# Mutating an antibody Fv against a DUF1871 family protein

The target, a DUF1871 family protein from Bacteroides intestinalis: MNDVKKTFDTINKIVADWDPLGVGETIAEDEYAGYIPEIIQVMKNDQSLFEYLSQILANELGSGFDSTDMKHVEGLKSICDKIIRAYMEI

The starting antibody Fv: VH: QVQLQQSGAELVKPGASVKLSCKASGYIFLNYAMNWVRQRPEQGLEWIGWILPVNGRTQYNEKFKGKATLTTDTSSSTAYMQLSRLTSEDSAVYFCAREQGKRYLNYWGQGTLVTVSA VL: DIVMTQSPATLSVTPGDRVSLSCRASQSIKHYVHWYQQKSHESPRLLIKYASQLISGIPSRFSGSGSGSDFTLSINSVEPEDVGVYYCQNSETLTTTFGAGTKLELK

Computed backbone of the complex, before any changes:
């Protein structure tokens, strides 16, 4: 099923709930919307979502993500798994 | 190839309203917020607001609340901005610009000149 | 709202000069600043995102630096085609603001 709106909303919900910048529920709904199209494209192209989000966290969001910290890495892997599973079920 | 084609110049009288359009092509229109920016003669850029077509959510610069109204027509991949109760201070070029990431504006329309003259 | 202050307002240069354009935010915006070039009678063009990330297709003579509240756009050897106005943009919040711009002109 190729529902553009359903796909966007599903993935944006996961990213907003994750809220890596800690901006709060009301703001988070809009905060990460600009990243959703590329997240979708990465998955469509069978590219590494983990690598993409690692770069975003480190270079664009300024979240304090440290790729040498195993807690950060495991947390990001968990989010990636949620996003991938939700995308596959659409 | 991403393109944003804006409607033509407008010459209007004070007190009138005008509706400007920005037709998008070359990408999935629903997925990217469209921003609007004003540039008055010999002046800098002023952000007006954005609209996200997939859900209709908006944010406005407080200065433009009540002046500008942002809408979209998803079937024609077109963003609109209505400007109401125009005065000479509203005479400007108005740009649409597509947002990505944390709100950088990577594609811009050519601008629409609005002239408000008695 | 976060105020973005650009200086100088106008910078007169000779081709080959190295120049730096300043952008200061009224509070920390981390690295959420983007830079645009607007040539006469044209739309703005994105040059740099997130303070220092050069956009694909932009000449390598352009670079950006800074974080927090002080940001710099540098052109290491100005070319005649670089004439125009340069704007910085804050995107740290859901709203955005632009600086007033720096006009780059030839002597």
């Amino acid at each position: 099923m190729n529902d553009v709106k359903k796909t966007f909303d599903t993935i944006n919900k996961i990213v907003a709930d994750w809220d890596p910048l800690g901006v709060g529920e009301t703001i988070a709904e809009d905060e990460y919307a600009g990243y959703i199209p590329e997240i979708i494209q990465v998955m469509k192209n069978d590219q590494s979502l983990f690598e993409y989000l690692s770069q975003i966290l480190a270079n664009e969001l300024g979240s304090g993500f440290d790729s040498t910290d195993m807690k950060h890495v495991e947390g990001l892997k968990s989010i990636c798994d949620k996003i991938i599973r939700a995308y596959m079920e659409i | 190839q991403v393109q944003l084609q804006q409607s033509g110049a407008e010459l209007v009288k004070p007190g009138a309203s005008v509706k400007l359009s920005c037709k998008a092509s070359g990408y999935i229109f629903l997925n990217y917020a469209m921003n609007w920016v004003r540039q008055r003669p010999e002046q800098g850029l002023e952000w007006i607001g954005w609209i996200l077509p997939v859900n209709g959510r908006t944010q406005y610069n407080e200065k433009f609340k009540g002046k500008a109204t942002l809408t979209t027509d998803t079937s024609s991949s077109t963003a609109y901005m209505q400007l109401s109760r125009l005065t000479s201070e509203d005479s400007a070029v108005y740009f649409c610009a597509r947002e990505q990431g944390k709100r950088y504006l990577n594609y811009w329309g050519q601008g629409t000149l609005v002239t408000v003259s008695a | 709202d976060i105020v973005m202050t650009q200086s100088p307002a106008t910078l007169s240069v000779t081709p080959g000069d190295r120049v730096s354009l300043s952008c200061r935010a009224s509070q920390s915006i981390k690295h959420y600043v983007h830079w645009y070039q607007q040539k006469s009678h044209e739309s703005p063009r994105l040059l740099i995102k997130y303070a220092s990330q050069l956009i694909s297709g932009i000449p390598s003579r352009f670079s950006g630096s800074g974080s927090g509240s002080d940001f710099t756009l540098s052109i290491n050897s100005v070319e005649p085609e670089d004439v125009g106005v340069y704007y910085c943009q804050n995107s740290e919040t859901l709203t955005t603001t632009f600086g007033a711009g720096t006009k780059l002109e030839l002597k």

The site is mostly helical. On the target, Val4, Phe8, Pro37 and Ile40 offer nonpolar surface, while Glu29, Asp30 and Glu31 form an acidic stretch. Gly34, Tyr35, Glu60 and Leu61 also face the antibody.

Binder residues are marked VH or VL, and numbering runs sequentially along each chain. All structures and binding outcomes here are predictions from a modelled interface, not measurements. The starting Fv is the current lead until a design surpasses it.

## Design 1: threonine in place of VH Arg57, valine in place of VL Leu94

Problem: VH Arg57 forms salt bridges with target Glu29 and Asp30, and VL Leu94 rests against target Ile27 and Asp30. Is this design likely to gain or lose affinity?

Solution: It is predicted to lose a great deal. No reliable binding pose emerges, so neither mutation can be singled out.

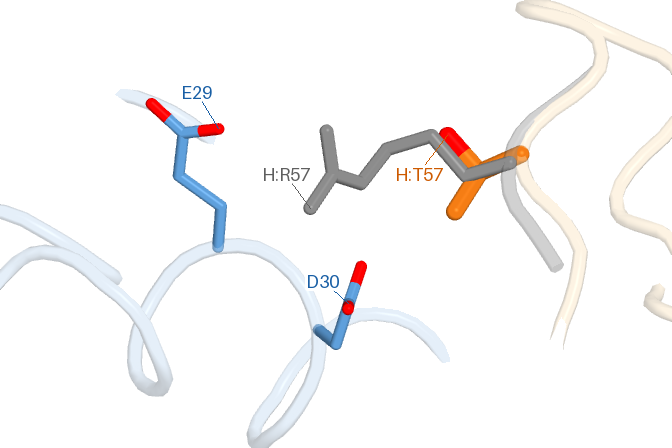
Threonine in place of VH Arg57 near target Glu29 and Asp30, with the old side chain gray, the new orange and target residues blue. Here and below, any dashes link polar atoms that lie close in one sampled model; the text counts only contacts that most of the models share.

## Design 2: threonine in place of VH Gln100, glycine in place of VL Lys49

Problem: VH Gln100 grazes target Gly34 and Glu38, while the framework residue VL Lys49 just reaches target Glu60. Do these mutations improve affinity?

Solution: No, predicted affinity drops sharply, and the pose becomes uncertain. Such faint contacts do not explain the loss.

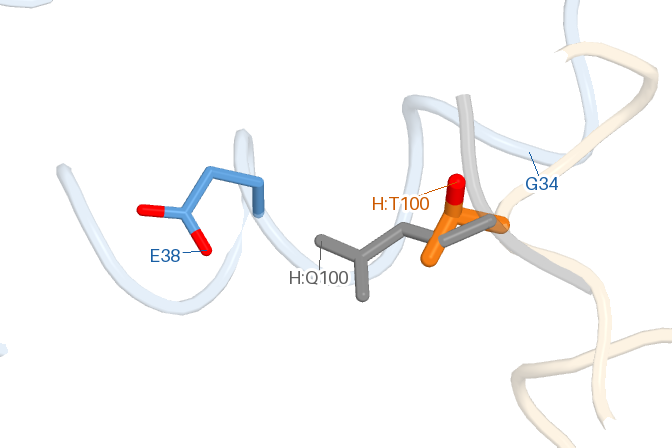
Threonine in place of VH Gln100, overlaid on the lead's pose beside target Gly34 and Glu38.

## Design 3: lysine in place of VL Tyr50

Problem: VL Tyr50, in CDR-L2, hydrogen-bonds to target Tyr35 and Glu60 and lies against the latter. Is lysine an improvement or a regression?

Solution: A regression in predicted binding. Lysine forms a salt bridge with target Glu60 but gives up the bond to Tyr35. VL Tyr32 gains a bond to the target Glu60 backbone but stops packing against Leu61, and VH Lys102 loses its packing against target Tyr35. The added charge apparently cannot make up for the looser fit.

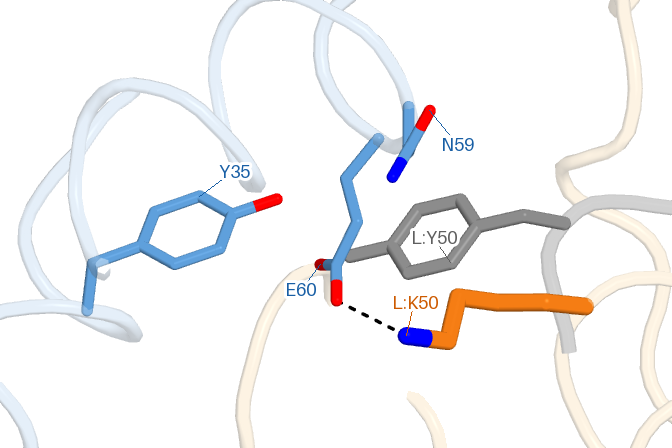
Lysine in place of VL Tyr50, with target Tyr35, Asn59 and Glu60.

## Design 4: threonine in place of VL Tyr50

Problem: The current lead retains VL Tyr50 and its hydrogen bonds to target Tyr35 and Glu60. Is threonine deleterious?

Solution: Yes, it is predicted to be severely deleterious, with no dependable pose. Threonine has a hydroxyl but probably lacks tyrosine's reach and packing surface.

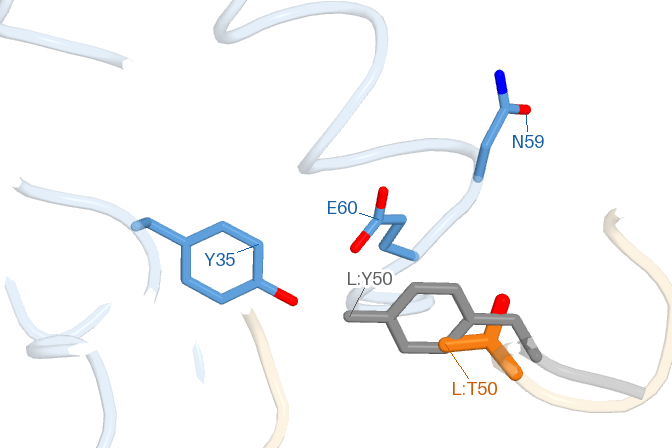
Threonine in place of VL Tyr50, with target Tyr35, Asn59 and Glu60.

## Design 5: phenylalanine in place of VH Leu52, isoleucine in place of VH Arg57

Problem: In CDR-H2, VH Leu52 contacts target Phe8, and VH Arg57 pairs with target Glu29 and Asp30. Is affinity likely to rise or fall?

Solution: It is expected to fall steeply, and the complex cannot be modelled reliably. Crowding at target Phe8 or a nonpolar group beside the acids could be responsible.

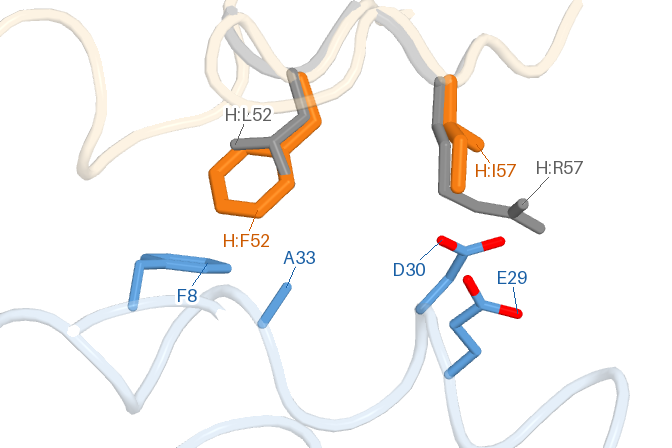
Phenylalanine at VH 52 and isoleucine at VH 57, overlaid on the lead's pose with target Phe8, Glu29 and Asp30.

## Design 6: valine in place of VH Gly101, leucine in place of VH Lys102

Problem: In CDR-H3, VH Gly101 hydrogen-bonds backbone to backbone with target Gly34. VH Lys102 forms a salt bridge with target Glu31 and leans on Tyr35. Does affinity improve?

Solution: No, computed affinity drops heavily, leaving no convincing pose. Valine may hinder the close backbone approach, while leucine removes a charge suited to this surface.

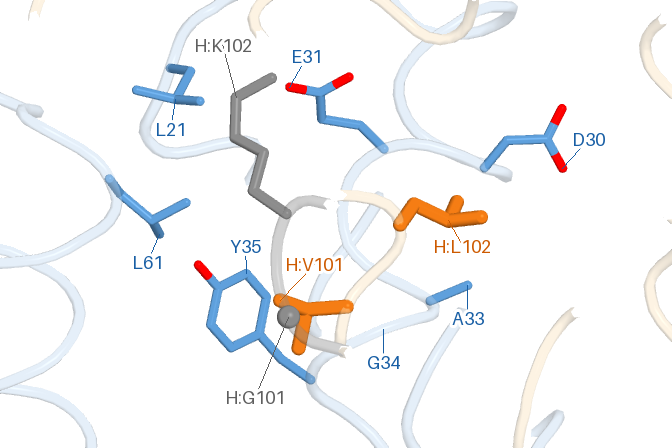
Valine at VH 101 and leucine at VH 102, overlaid on the lead's pose with target Glu31, Gly34 and Tyr35.

## Design 7: leucine in place of VH Lys102

Problem: VH Lys102, which contacts target Glu31 and Tyr35, now changes alone. Is this an improvement or a regression?

Solution: A large predicted regression, without a trustworthy pose. Leucine is damaging by itself, perhaps because this acidic neighbourhood favors a long, positively charged side chain.

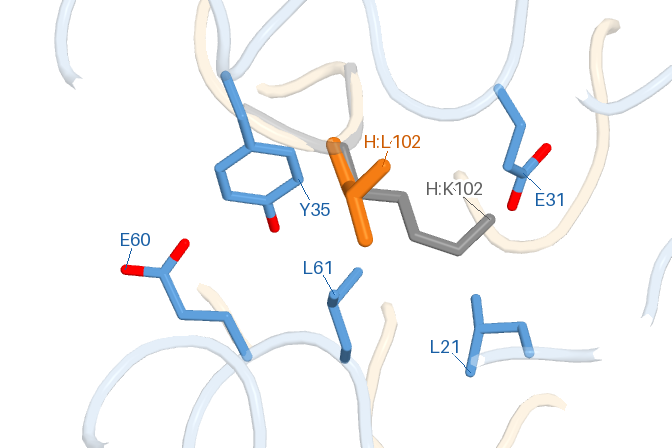
Leucine in place of VH Lys102, overlaid on the lead's pose with target Glu31, Tyr35 and Leu61.

## Design 8: serine in place of VH Tyr32, tyrosine in place of VH Gln100

Problem: VH Tyr32 sits against target Pro37, and VH Gln100 brushes target Gly34 and Glu38. Is the pair of mutations deleterious?

Solution: Yes, strongly so in the prediction, and the binder's placement is unclear. Lost ring packing and added bulk in CDR-H3 are both plausible causes.

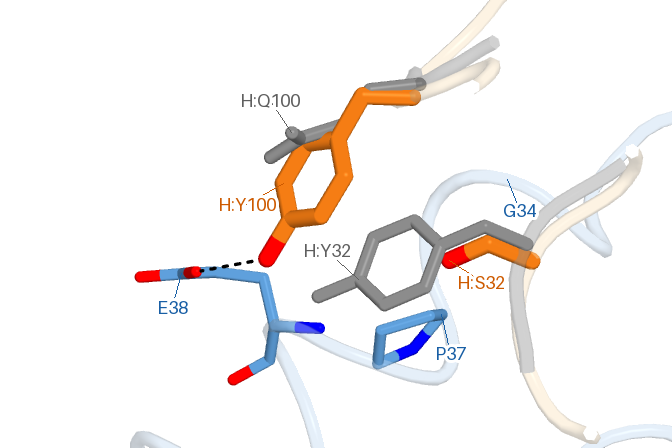
Serine at VH 32 and tyrosine at VH 100, with target Gly34, Pro37 and Glu38.

## Design 9: phenylalanine in place of VH Arg103

Problem: VH Arg103 forms a salt bridge with target Glu31. Is this design likely to gain or lose affinity?

Solution: It is predicted to lose substantially, and no credible pose results. A nonpolar ring is probably a poor partner for the acidic stretch.

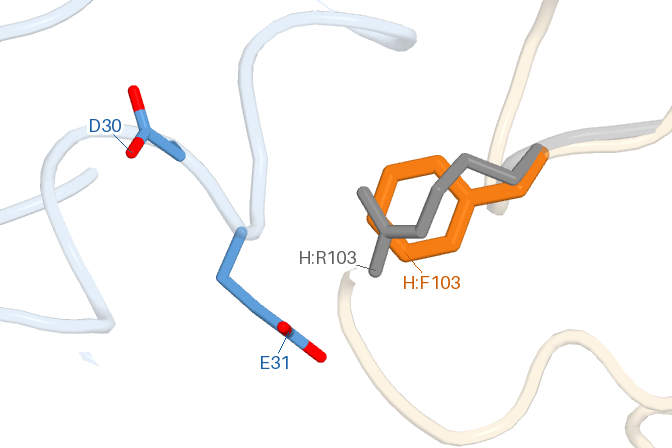
Phenylalanine in place of VH Arg103, overlaid on the lead's pose with target Asp30 and Glu31.

## Design 10: lysine in place of VH Leu30, glycine in place of VH Asn55

Problem: VH Leu30 lies against target Val4, and VH Asn55 skims target Lys5. Do these mutations improve affinity?

Solution: No, modelled affinity falls far, and the interface is unresolved. Lysine may suit the nonpolar contact poorly, or glycine may loosen CDR-H2.

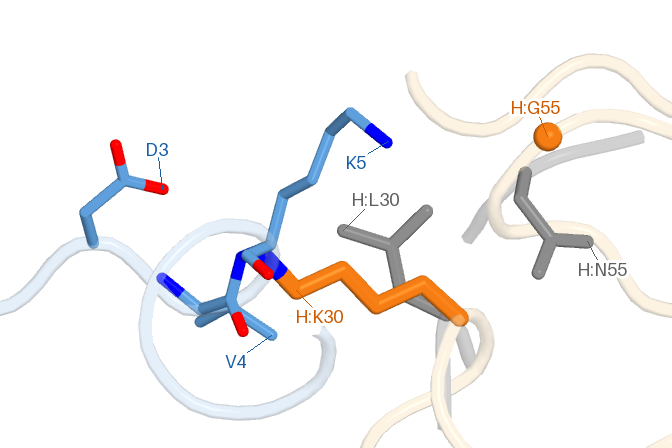
Lysine at VH 30 and glycine at VH 55, overlaid on the lead's pose with target Asp3, Val4 and Lys5.

## Design 11: tyrosine in place of VH Gly101

Problem: VH Gly101 shares a backbone hydrogen bond with target Gly34. Is tyrosine an improvement or a regression?

Solution: A major regression in predicted binding, with no reliable pose. The close approach probably needs glycine's small size or its backbone freedom.

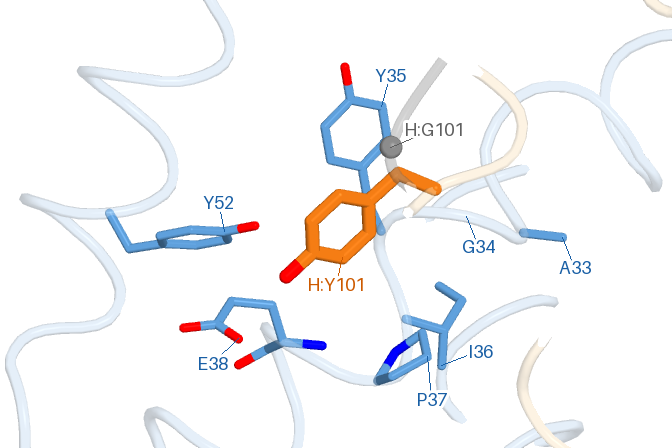
Tyrosine in place of VH Gly101, overlaid on the lead's pose with target Gly34, Tyr35 and Pro37.

## Design 12: phenylalanine in place of VH Leu52, glutamine in place of VH Gly101

Problem: VH Leu52 meets target Phe8, and VH Gly101 bonds to target Gly34. Are these mutations deleterious?

Solution: Yes, predicted binding suffers badly, and the pose is doubtful. This fits a need for glycine, although phenylalanine may contribute too.

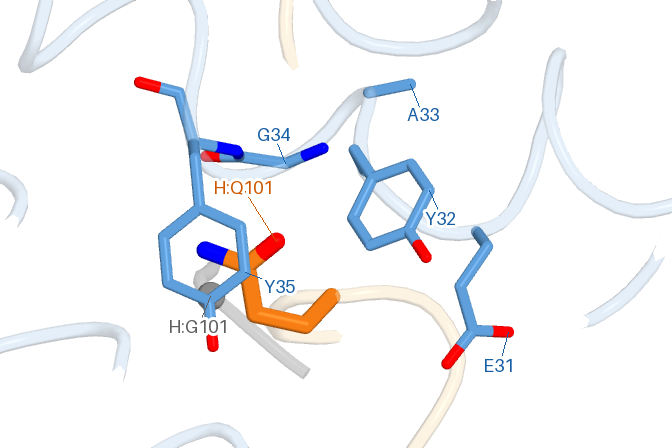
Glutamine in place of VH Gly101, with target Ala33, Gly34 and Tyr35.

## Design 13: lysine in place of VH Arg103, glycine in place of VL Lys30

Problem: VH Arg103 pairs with target Glu31, while VL Lys30 hardly reaches target Gly62. Is affinity likely to rise or fall?

Solution: Likely neither; predicted affinity roughly holds. VH Lys103 lacks the salt bridge and only grazes target Asp30, and VL Gly30 makes no lasting contact. Set beside the phenylalanine result, this suggests that positive charge at VH 103 matters more than that particular bridge.

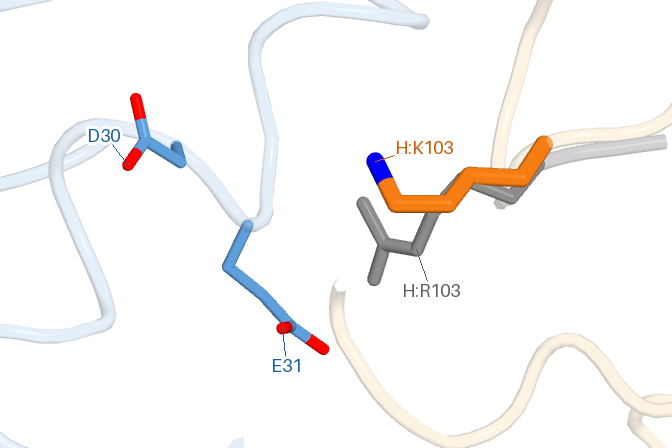
Lysine in place of VH Arg103, with target Asp30 and Glu31.

## Design 14: serine in place of VH Gln100, tyrosine in place of VL Leu94

Problem: The current lead is still the starting Fv. VH Gln100 lightly touches target Gly34 and Glu38, and VL Leu94 contacts target Ile27 and Asp30. Does affinity improve?

Solution: No, predicted affinity drops greatly, without a clear pose. Tyrosine may fit poorly where leucine sat, or glutamine may help shape CDR-H3.

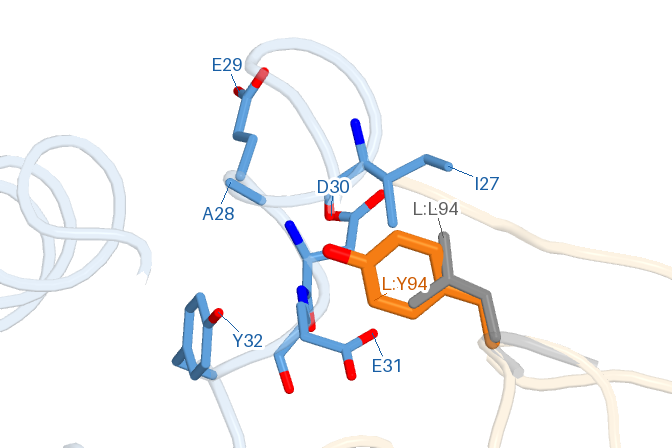
Tyrosine in place of VL Leu94, overlaid on the lead's pose with target Ile27, Asp30 and Glu31.

## Design 15: methionine in place of VH Tyr32, tyrosine in place of VL His31

Problem: VH Tyr32 contacts target Pro37. VL His31 hydrogen-bonds to the backbone of target Asn59 and Glu60. Is this design an improvement or a regression?

Solution: A steep computed regression, with the binder's position uncertain. Losing either the ring on proline or the backbone bonds could account for it.

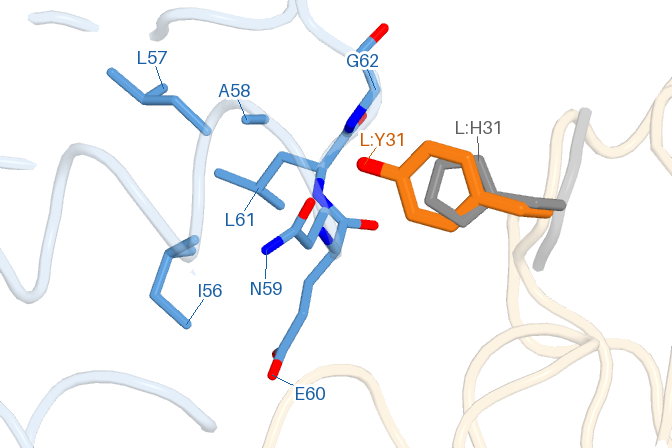
Tyrosine in place of VL His31, overlaid on the lead's pose with target Asn59, Glu60 and Leu61.

## Design 16: histidine in place of VH Arg57, asparagine in place of VL Lys30

Problem: VH Arg57 forms salt bridges with target Glu29 and Asp30, and VL Lys30 brushes target Gly62. Are these mutations deleterious?

Solution: No, they are predicted to be advantageous, and this design becomes the current lead. VH His57 keeps the packing against both acids and hydrogen-bonds to target Asp30. VL Asn30 grazes target Leu61 and Gly62, and VH Leu30 gains contact with target Met1. Packing with a hydrogen bond seems able to replace the salt bridges, though the gain cannot be assigned to either mutation alone.

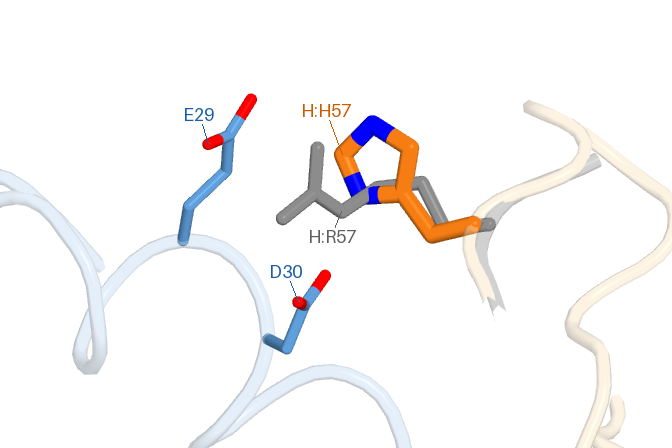
Histidine in place of VH Arg57, with target Glu29 and Asp30.

## Design 17: serine in place of VL Tyr32

Problem: VL Tyr32, in CDR-L1, rests on target Leu61 and hydrogen-bonds to its backbone. Is this design likely to gain or lose affinity?

Solution: It is predicted to gain, and serine joins the current lead despite making no persistent target contact. VH Lys102 gains a backbone hydrogen bond to target Tyr35, and VH Arg103 bonds to the target Glu31 backbone. Meanwhile, VH Lys102 loses its salt bridge, and VL His31 loses its bond to the target Glu60 backbone. The smaller side chain may let CDR-H3 settle better, but these mixed changes do not fully explain the gain.

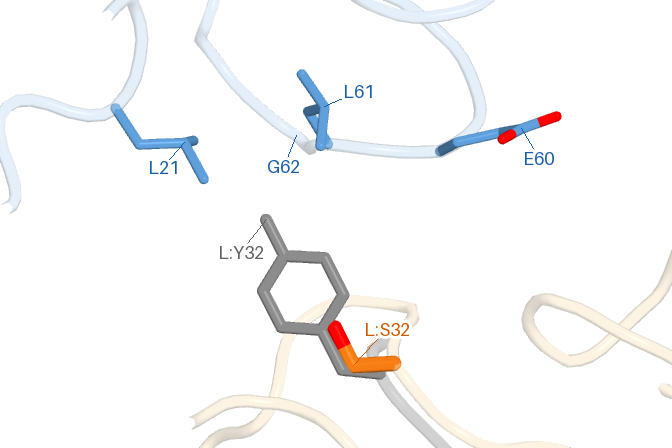
Serine in place of VL Tyr32, with target Leu21, Glu60, Leu61 and Gly62.

## Design 18: tryptophan in place of VH Asn31, arginine in place of VH Lys102

Problem: VH Asn31, in CDR-H1, contacts target Phe8 and Pro37. VH Lys102 lies against target Tyr35 and makes a backbone hydrogen bond to it. Does affinity improve?

Solution: Yes, predicted affinity improves, and both mutations are kept. VH Trp31 spreads across target Val4, Phe8, Pro37 and Ile40 and hydrogen-bonds to the Val4 backbone. VH Arg102 loses the backbone bond but forms a salt bridge with target Glu31 and packs against Tyr35 and Leu61. The broad indole plausibly covers the nonpolar patch better, while arginine combines reach with charge. Either or both could supply the gain.

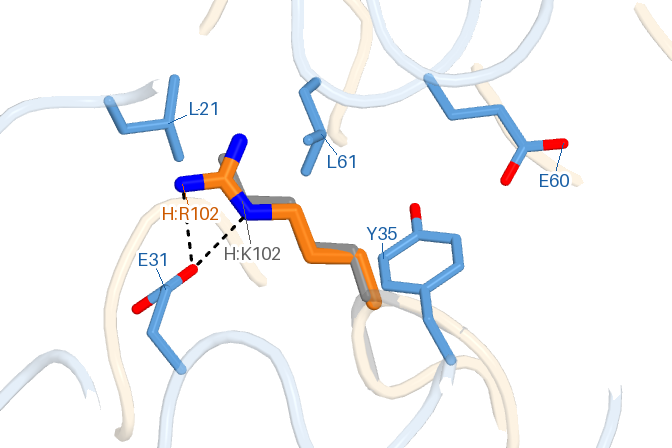
Arginine in place of VH Lys102, with target Glu31, Tyr35 and Leu61.

## The resulting Fv

Design 18 is the best overall, with a confidently modelled interface and far better predicted binding than the start. It carries VH Trp31, His57 and Arg102, together with VL Asn30 and Ser32.

Its sequence: VH: QVQLQQSGAELVKPGASVKLSCKASGYIFLWYAMNWVRQRPEQGLEWIGWILPVNGHTQYNEKFKGKATLTTDTSSSTAYMQLSRLTSEDSAVYFCAREQGRRYLNYWGQGTLVTVSA VL: DIVMTQSPATLSVTPGDRVSLSCRASQSINHSVHWYQQKSHESPRLLIKYASQLISGIPSRFSGSGSGSDFTLSINSVEPEDVGVYYCQNSETLTTTFGAGTKLELK

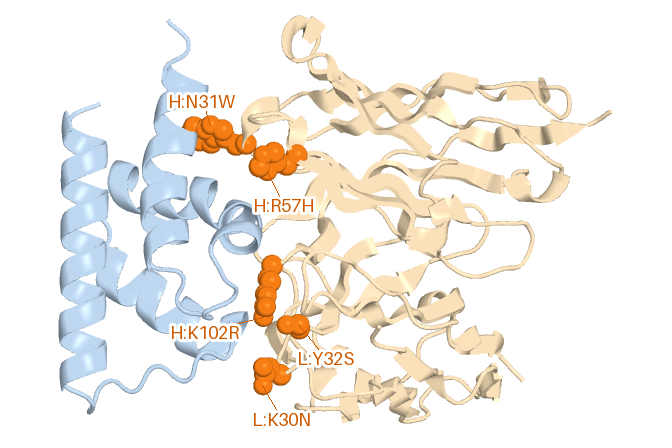
The final complex, with the target pale blue, the binder pale orange and side chains that differ from the start as orange spheres.

## What this target wants from a binder

Over the target's nonpolar patch, the predictions favor broad hydrophobic coverage: tryptophan at VH 31, supported by VH Leu30, Tyr32, Leu52 and Val54. At target Gly34, they favor glycine at VH 101, where the backbones meet.

Along the acidic stretch, they favor long, positive side chains at VH 102 and 103 and a hydrogen-bonding histidine at VH 57, with VH Trp50 and VL Leu94 supplying packing. Around target Tyr35, Glu60 and Leu61, they favor tyrosine at VL 50 and the smaller serine at VL 32.

The predictions argue against bulk at VH 101, nonpolar residues at VH 102 or 103, and lysine or threonine at VL 50. Replacing VH Leu30, Tyr32, Leu52 or Gln100, or VL His31 or Leu94, also looks risky, as does threonine or isoleucine at VH 57, although that evidence comes only from paired mutations.